The target is the YueH-like protein from Salinicoccus.

Target sequence (possibly one domain of the protein): MQQTKIDIGGATAPAYIYDNDKETYIISIPYINFSLELSQALPREDAEDEIIAHLFHMMDEDECAEIAGTLMDAADKQ

Starting nanobody, numbered sequentially along the chain: EVQLQASGGGFVQPGGSLRLSCAASGATSNTPLTGWFRQAPGKEREFVSAILTSAGETHYYADSVKGRFTISRDNSKNTVYLQMNSLRAEDTATYYCAWLLRPGRSSYKSYWGQGTQVTVSS

This is the structural model for those sequences.
Amino acid sequence: MQQTKIDIGGATAPAYIYDNDKETYIISIPYINFSLELSQALPREDAEDEIIAHLFHMMDEDECAEIAGTLMDAADKQ
Amino acid sequence: EVQLQASGGGFVQPGGSLRLSCAASGATSNTPLTGWFRQAPGKEREFVSAILTSAGETHYYADSVKGRFTISRDNSKNTVYLQMNSLRAEDTATYYCAWLLRPGRSSYKSYWGQGTQVTVSS
Repeated sequence: MQQTKIDIGGATAPAYIYDNDKETYIISIPYINFSLELSQALPREDAEDEIIAHLFHMMDEDECAEIAGTLMDAADKQ
Repeated sequence: EVQLQASGGGFVQPGGSLRLSCAASGATSNTPLTGWFRQAPGKEREFVSAILTSAGETHYYADSVKGRFTISRDNSKNTVYLQMNSLRAEDTATYYCAWLLRPGRSSYKSYWGQGTQVTVSS
């Protein structure tokens, strides 16, 4: 499991990326009650789009894009 | 460089239906996410619905509109629709469409329409 830090509204929050048997990623951001399971077969751009779609309702698009990129950077390091 | 025109709002009685349209013009390729937000006077803008088309088609709805609203997208017309059924007084708001374009890695641009007014009152 990888841990990374993301910026939410100017504050740093932990995020966790779990590799589920090399089939999916399970992503958790406890501070905002966010949890998402993504297929590892998704191209990175599609995975980022799905993360953004789940964040879009609670934060602006620049913040969503930055968080999605940070999460996938951490996922790729596994 | 993308311009959005939202339309289809109006005055309707509770229980009624409206269909909102949001037509995009300009460079609309690579637009994986489109959606609708609404804002009532004195309140913050809130999410209504979105459609993700990156790896198939996924529809998202706020809990308050599930089962009553349906989002769809017609790529041949560069238009996203929101079918609103069983309308309630609390659905009264200005409805805004948003289109997210992905010009590069981990970056995107959002475009917002000017909004269309929906008023639900007896």

All structures and effects described here come from computation, and none has been measured in an experiment.

The variant with binder mutations leucine 52 to methionine, tyrosine 108 to aspartate and serine 110 to threonine is dropped, as it is predicted to bind worse than the starting design. Originally, Leu52 in CDR2 rests against the target's Asp49, Glu50 and Ala53. In CDR3, Tyr108 lies against target Ile52, Glu61 and Ala65, and Ser110 hydrogen-bonds to Glu61. The variant has no reliable bound model. Replacing an aromatic ring with a negative charge near Glu61 could be costly, but the three effects cannot be separated.

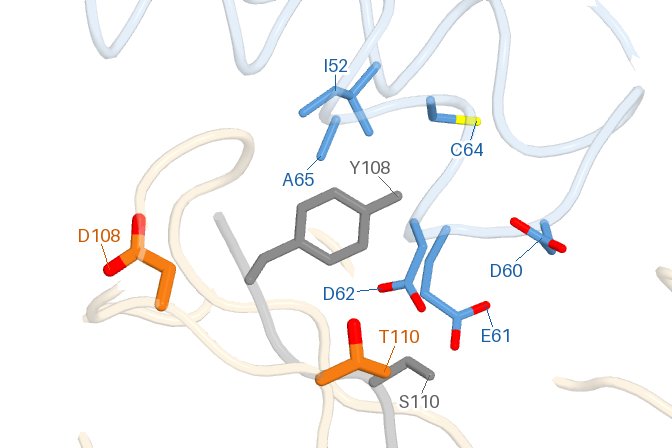
Tyrosine 108 to aspartate and serine 110 to threonine near target Ile52, Glu61 and Ala65, with old side chains gray, new ones orange and target residues blue. Dashes in these pictures mark polar contacts in a single prediction; only those that persist from model to model count as bonds in the text.

Where leucine 100 is changed to aspartate, the binder's predicted affinity is roughly preserved. This CDR3 leucine touches target Phe56, whereas the aspartate finds no lasting partner. The binder shifts: its Phe47 and Leu101 reach Phe56 and its Arg102 reaches Ile52, while Pro32 and Ser54 let go of Asp49. The new contacts may offset the lost ones. The starting sequence remains the working design.

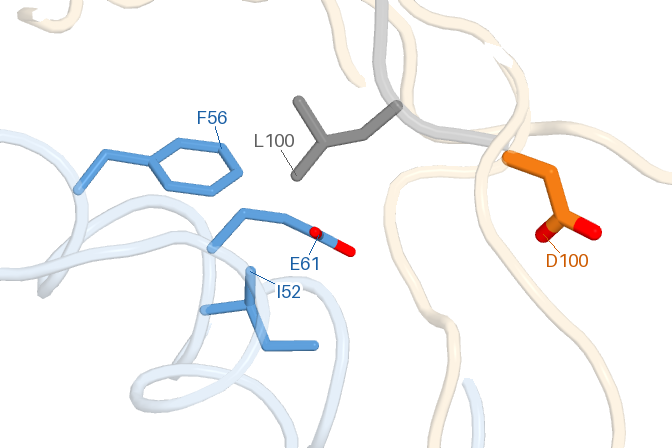
Leucine 100 to aspartate, with target Ile52, Phe56 and Glu61.

The threonine 58 to lysine variant is predicted to be affinity-enhancing. Thr58 in CDR2 has no consistent contact with the target, but the longer, positively charged lysine lies against Glu50 and forms a salt bridge with it. That pairing on an acidic helix probably explains the gain, even though the binder's Ser54 loses some contact with Asp46 and Asp49. Lys58 enters the working design.

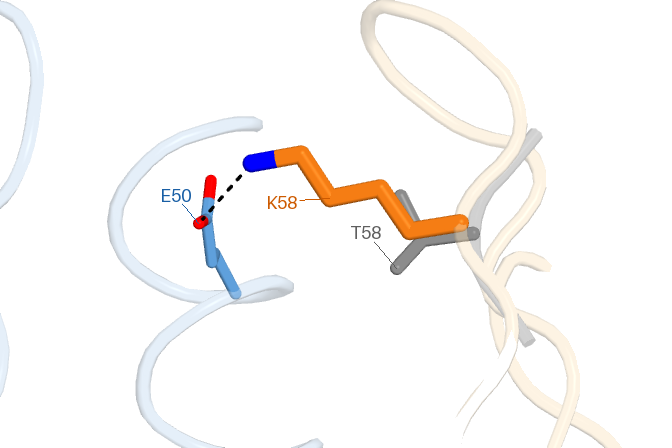
Threonine 58 to lysine, with target Glu50.

Versus the working design, the leucine 100 to proline variant is probably the weaker binder. Leu100 at this stage touches target Glu61, and with proline the complex cannot be modelled with confidence. Since aspartate was tolerated here, the loss of leucine alone is an unlikely explanation. Proline restricts the backbone and lacks an amide hydrogen, so it may distort the base of CDR3. Leu100 stays.

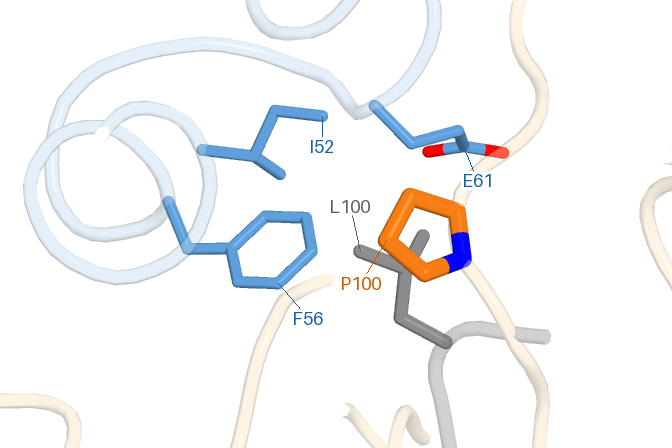
Leucine 100 to proline, with target Ile52, Phe56 and Glu61.

Mutating leucine 33 to methionine has an unfavorable predicted effect on binding. Leu33 in CDR1 sits against a hydrophobic patch formed by target Ile52, Ala53 and Phe56. Methionine is also nonpolar, yet the variant yields no dependable binding geometry. Its flexible, unbranched chain may fit the patch less snugly, and the mutation is discarded.

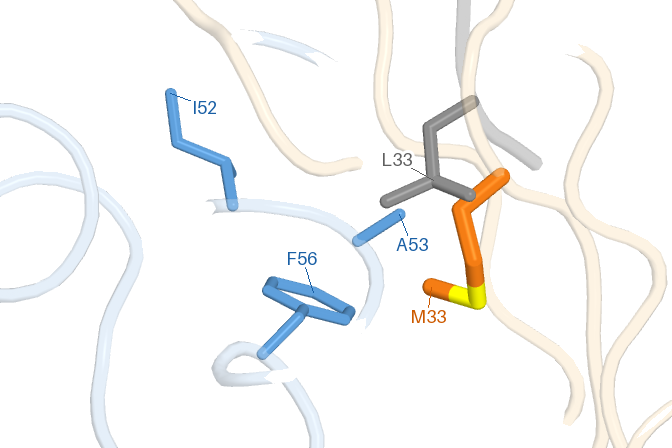
Leucine 33 to methionine, with target Ile52, Ala53 and Phe56.

The leucine 33 to glutamate variant is dropped, with much worse predicted binding. It trades the nonpolar contact with target Ile52, Ala53 and Phe56 for a charged group, and its position on the target becomes uncertain. A carboxylate would have to shed water against that patch with no partner to compensate, and nearby Asp49 could repel it.

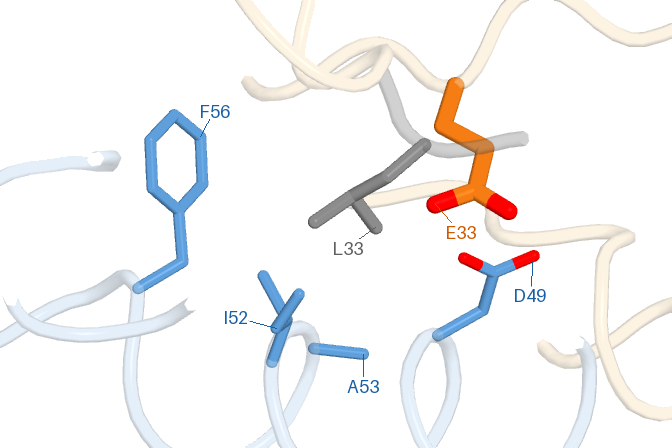
Leucine 33 to glutamate, overlaid on the earlier design's pose, with target Asp49, Ile52, Ala53 and Phe56.

Where leucine 33 to tryptophan, serine 54 to leucine and alanine 55 to tyrosine are combined, modelled affinity holds about level. Trp33 keeps target Ala53 and Phe56 and reaches His57, but gives up Ile52. In CDR2, Leu54 replaces the serine's hydrogen bond to Asp49 with side-chain contact to Asp49 and Glu50. Tyr55 extends beyond the alanine's partner, Asp46, to Leu42 and Glu50, and also hydrogen-bonds to Asp46.

Elsewhere, the binder gains contacts with target His54 and Phe56, while its Pro32 and Leu52 lose Asp49 and its Phe37 loses Phe56. The larger side chains appear to rearrange the interface for no net benefit, and none is carried forward.

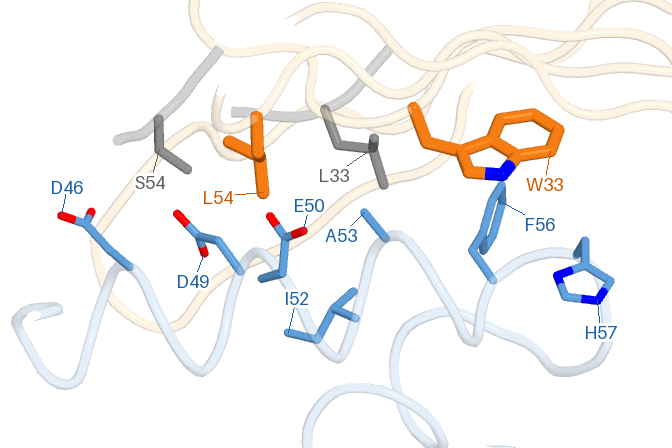
Leucine 33 to tryptophan and serine 54 to leucine, with target Asp49, Glu50, Ile52, Ala53, Phe56 and His57.

The variant combining lysine 58 to glycine, arginine 105 to serine and lysine 109 to isoleucine is predicted to be strongly affinity-lowering. Gly58 cannot make the salt bridge to target Glu50. In CDR3, Arg105 only grazes Glu45, and Lys109 has no regular partner. No convincing complex emerges. Removing three positive charges plausibly weakens attraction to this acidic surface, though each mutation's share is unknown. All three basic residues stay.

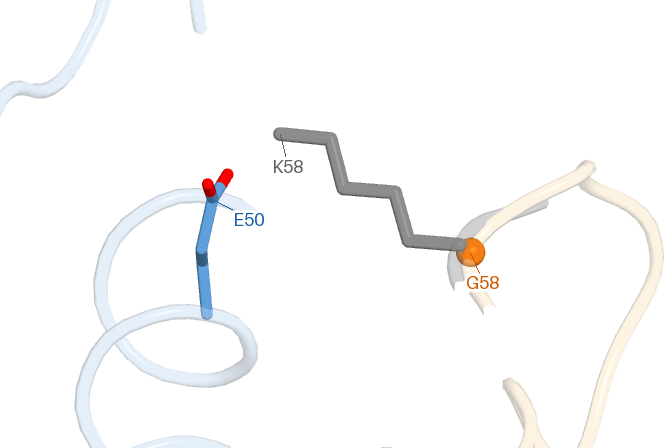
Lysine 58 to glycine, overlaid on the earlier design's pose, with target Glu50.

Compared with the working design, the leucine 52 to histidine variant is probably a far weaker binder, and it is set aside. The binder's Leu52 fits against target Asp49, Glu50 and Ala53, while the histidine version has no well-defined placement. Despite the two acids, this spot seems to suit a nonpolar group that can cover Ala53 and the carbon portions of its neighbors. A flat, polar ring may do that poorly.

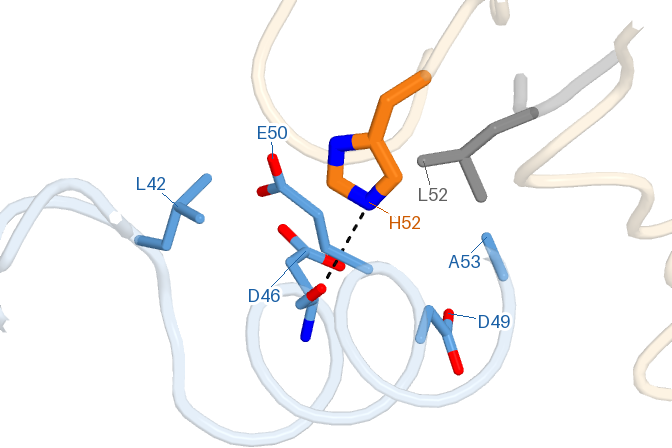
Leucine 52 to histidine, with target Asp49, Glu50 and Ala53.

For leucine 52 to alanine, the computed effect on binding is highly unfavorable. Alanine keeps the position nonpolar, but its methyl group is probably too short to span target Asp49, Glu50 and Ala53 as leucine does. The bound structure again becomes uncertain, suggesting that size matters here as well as hydrophobicity. Leu52 is retained.

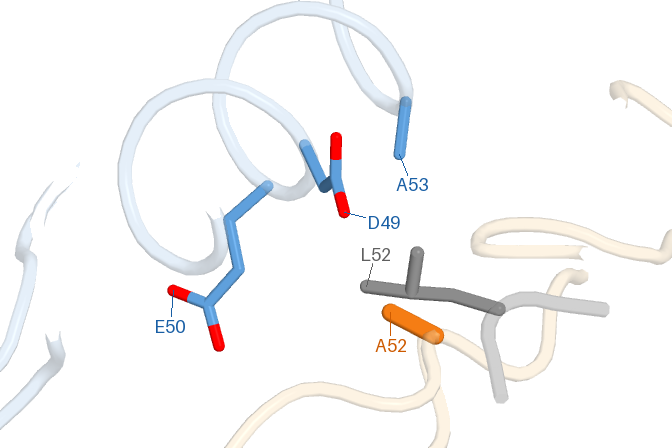
Leucine 52 to alanine, with target Asp49, Glu50 and Ala53.

The variant with leucine 52 to arginine, lysine 58 to arginine and serine 110 to aspartate is rejected, as it is expected to bind much worse. No trustworthy model shows what replaces the old contacts. Arg58 could in principle still pair with target Glu50, but Arg52 brings bulk and charge to the leucine's place beside Ala53. Asp110 puts an acid where serine hydrogen-bonded to Glu61. Either of those two changes could be damaging, and this variant does not isolate them.

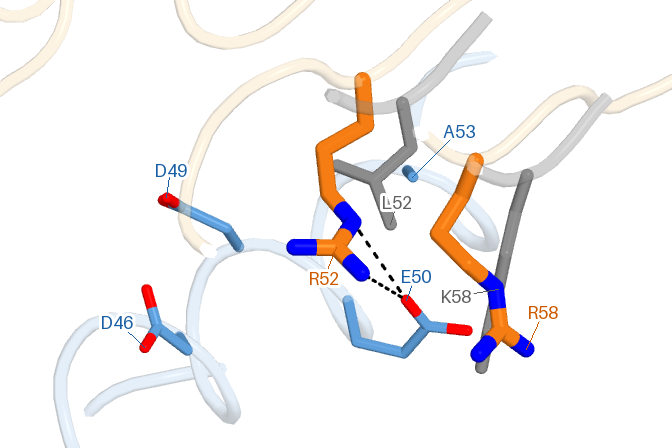
Leucine 52 to arginine and lysine 58 to arginine, with target Asp46, Asp49, Glu50 and Ala53.

Where proline 103 is changed to isoleucine, predicted affinity climbs sharply. Neither residue at this CDR3 position makes sustained contact with the target. Elsewhere, the binder's Leu100 regains Phe56 and Ser110 adds a backbone hydrogen bond to Glu61, while Lys58 lies less closely against Glu50. Removing the proline may let the loop settle more favorably, although the contacts alone do not explain so large a gain. Ile103 joins Lys58 in the working design.

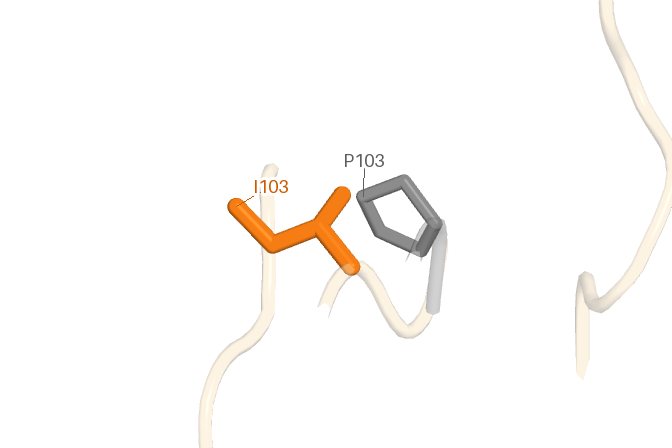
Proline 103 to isoleucine, with no target residue near enough to be drawn.

The variant carrying serine 54 to arginine, serine 106 to histidine and lysine 109 to asparagine is computed to lower affinity greatly. Beforehand, Ser54 touches target Asp46 and hydrogen-bonds to Asp49, Ser106 in CDR3 hydrogen-bonds to Glu48, and Lys109 brushes Glu61. Afterward, the binder cannot be placed reliably. Larger residues may crowd the two serine sites, and a positive charge is lost at 109, but the cause is unresolved. None of the three is kept.

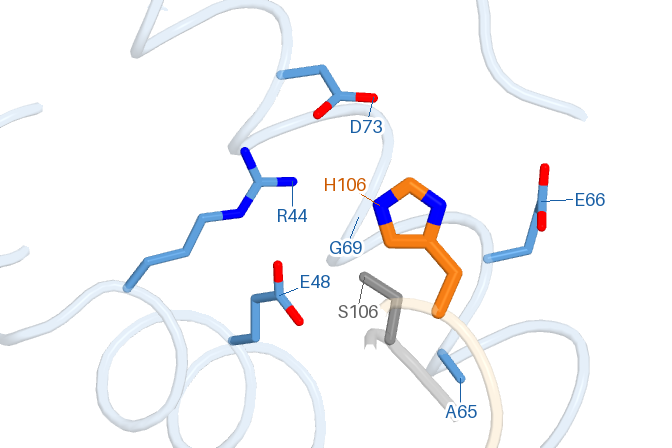
Serine 106 to histidine, with target Arg44, Glu48, Ala65 and Gly69.

Versus the working design, the variant with threonine 53 to isoleucine, alanine 55 to glycine and serine 106 to proline is probably the stronger binder. Position 53 in CDR2 has no persistent target contact before or after. Ala55 rested on Asp46, whereas Gly55 only skims Asp46 and Leu42. Pro106 gives up the hydrogen bond to Glu48 and instead nestles against Glu48, Ala65 and Gly69, where the two small residues leave room for a compact ring.

The binder also picks up contacts from Leu33 to Ile52, Lys58 to Glu50 and Tyr108 to Glu61. The proline's fit is a plausible contributor, but credit belongs to the three mutations together, and all enter the working design.

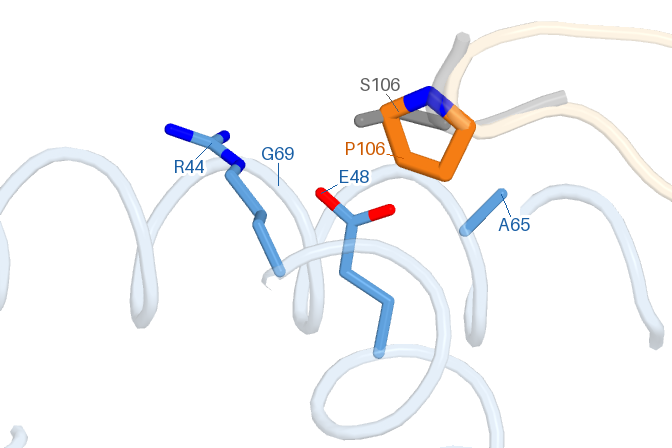
Serine 106 to proline, with target Arg44, Glu48, Ala65 and Gly69.

The modelled effect of leucine 52 to aspartate on binding is strongly unfavorable. The mutation removes the nonpolar cover over target Ala53 and puts a negative charge next to Asp49 and Glu50. Repulsion and poorer fit could both explain why no credible complex is obtained. The working design is unchanged.

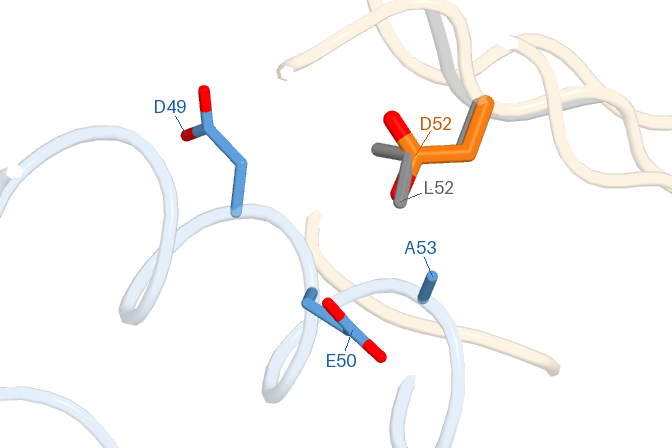
Leucine 52 to aspartate, overlaid on the earlier design's pose, with target Asp49, Glu50 and Ala53.

The leucine 52 to lysine variant is dropped, being predicted to bind far worse. Lysine might seem a natural partner for target Asp49 and Glu50, but it gives no dependable bound structure. As both charges fare badly here, the likely requirement is leucine's nonpolar shape against Ala53 and the flanking side chains. The same lysine that helps at position 58 does not suit position 52.

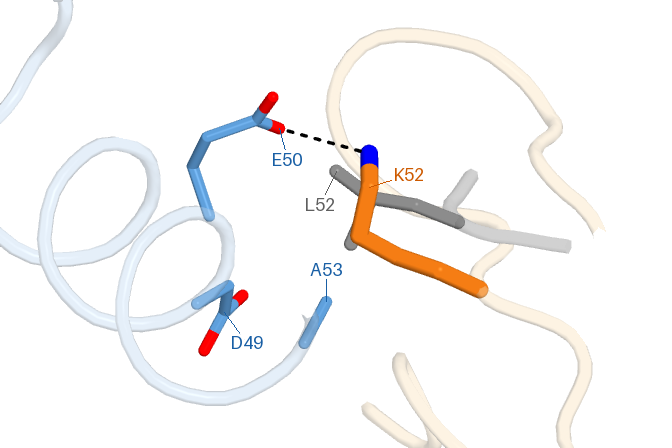
Leucine 52 to lysine, with target Asp49, Glu50 and Ala53.

The best design overall carries threonine 53 to isoleucine, alanine 55 to glycine, threonine 58 to lysine, proline 103 to isoleucine and serine 106 to proline. Its interface is modelled with confidence, and it is predicted to bind far better than the starting nanobody.

Final sequence: EVQLQASGGGFVQPGGSLRLSCAASGATSNTPLTGWFRQAPGKEREFVSAILISGGEKHYYADSVKGRFTISRDNSKNTVYLQMNSLRAEDTATYYCAWLLRIGRPSYKSYWGQGTQVTVSS

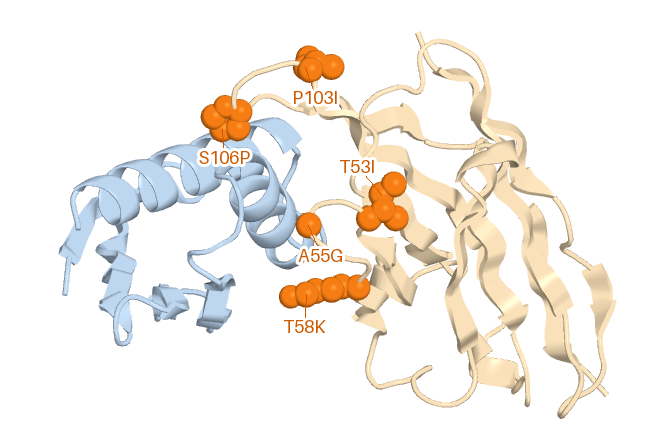
The whole final complex, with the target pale blue, the binder pale orange and the side chains that differ from the start as orange spheres.

The predictions favor a binder that covers the target's hydrophobic Ile52, Ala53 and Phe56 with well-fitting nonpolar side chains. Leucine is preferred at binder position 52, where every replacement tried alone does much worse. Leucine also suits position 33, although tryptophan is tolerated there alongside two other mutations. Framework residues Phe37, Phe47, Tyr60 and Trp112 extend the coverage across target Ala53, His54, Phe56 and His57, and Tyr108 spans Asp49, Ile52, Glu61 and Ala65.

Around that patch, the models favor basic residues and hydrogen-bond donors that reach the target's acids: Lys58 to Glu50, Arg102 to Glu48 and Asp49, Ser54 to Asp49, and Ser110 to Glu61. In CDR3, they prefer isoleucine to proline at 103 and accommodate proline at 106, facing Ala65 and Gly69. They argue against proline at 100, methionine or glutamate at 33, small, polar or charged residues at 52, and probably against stripping positive charge from the loops.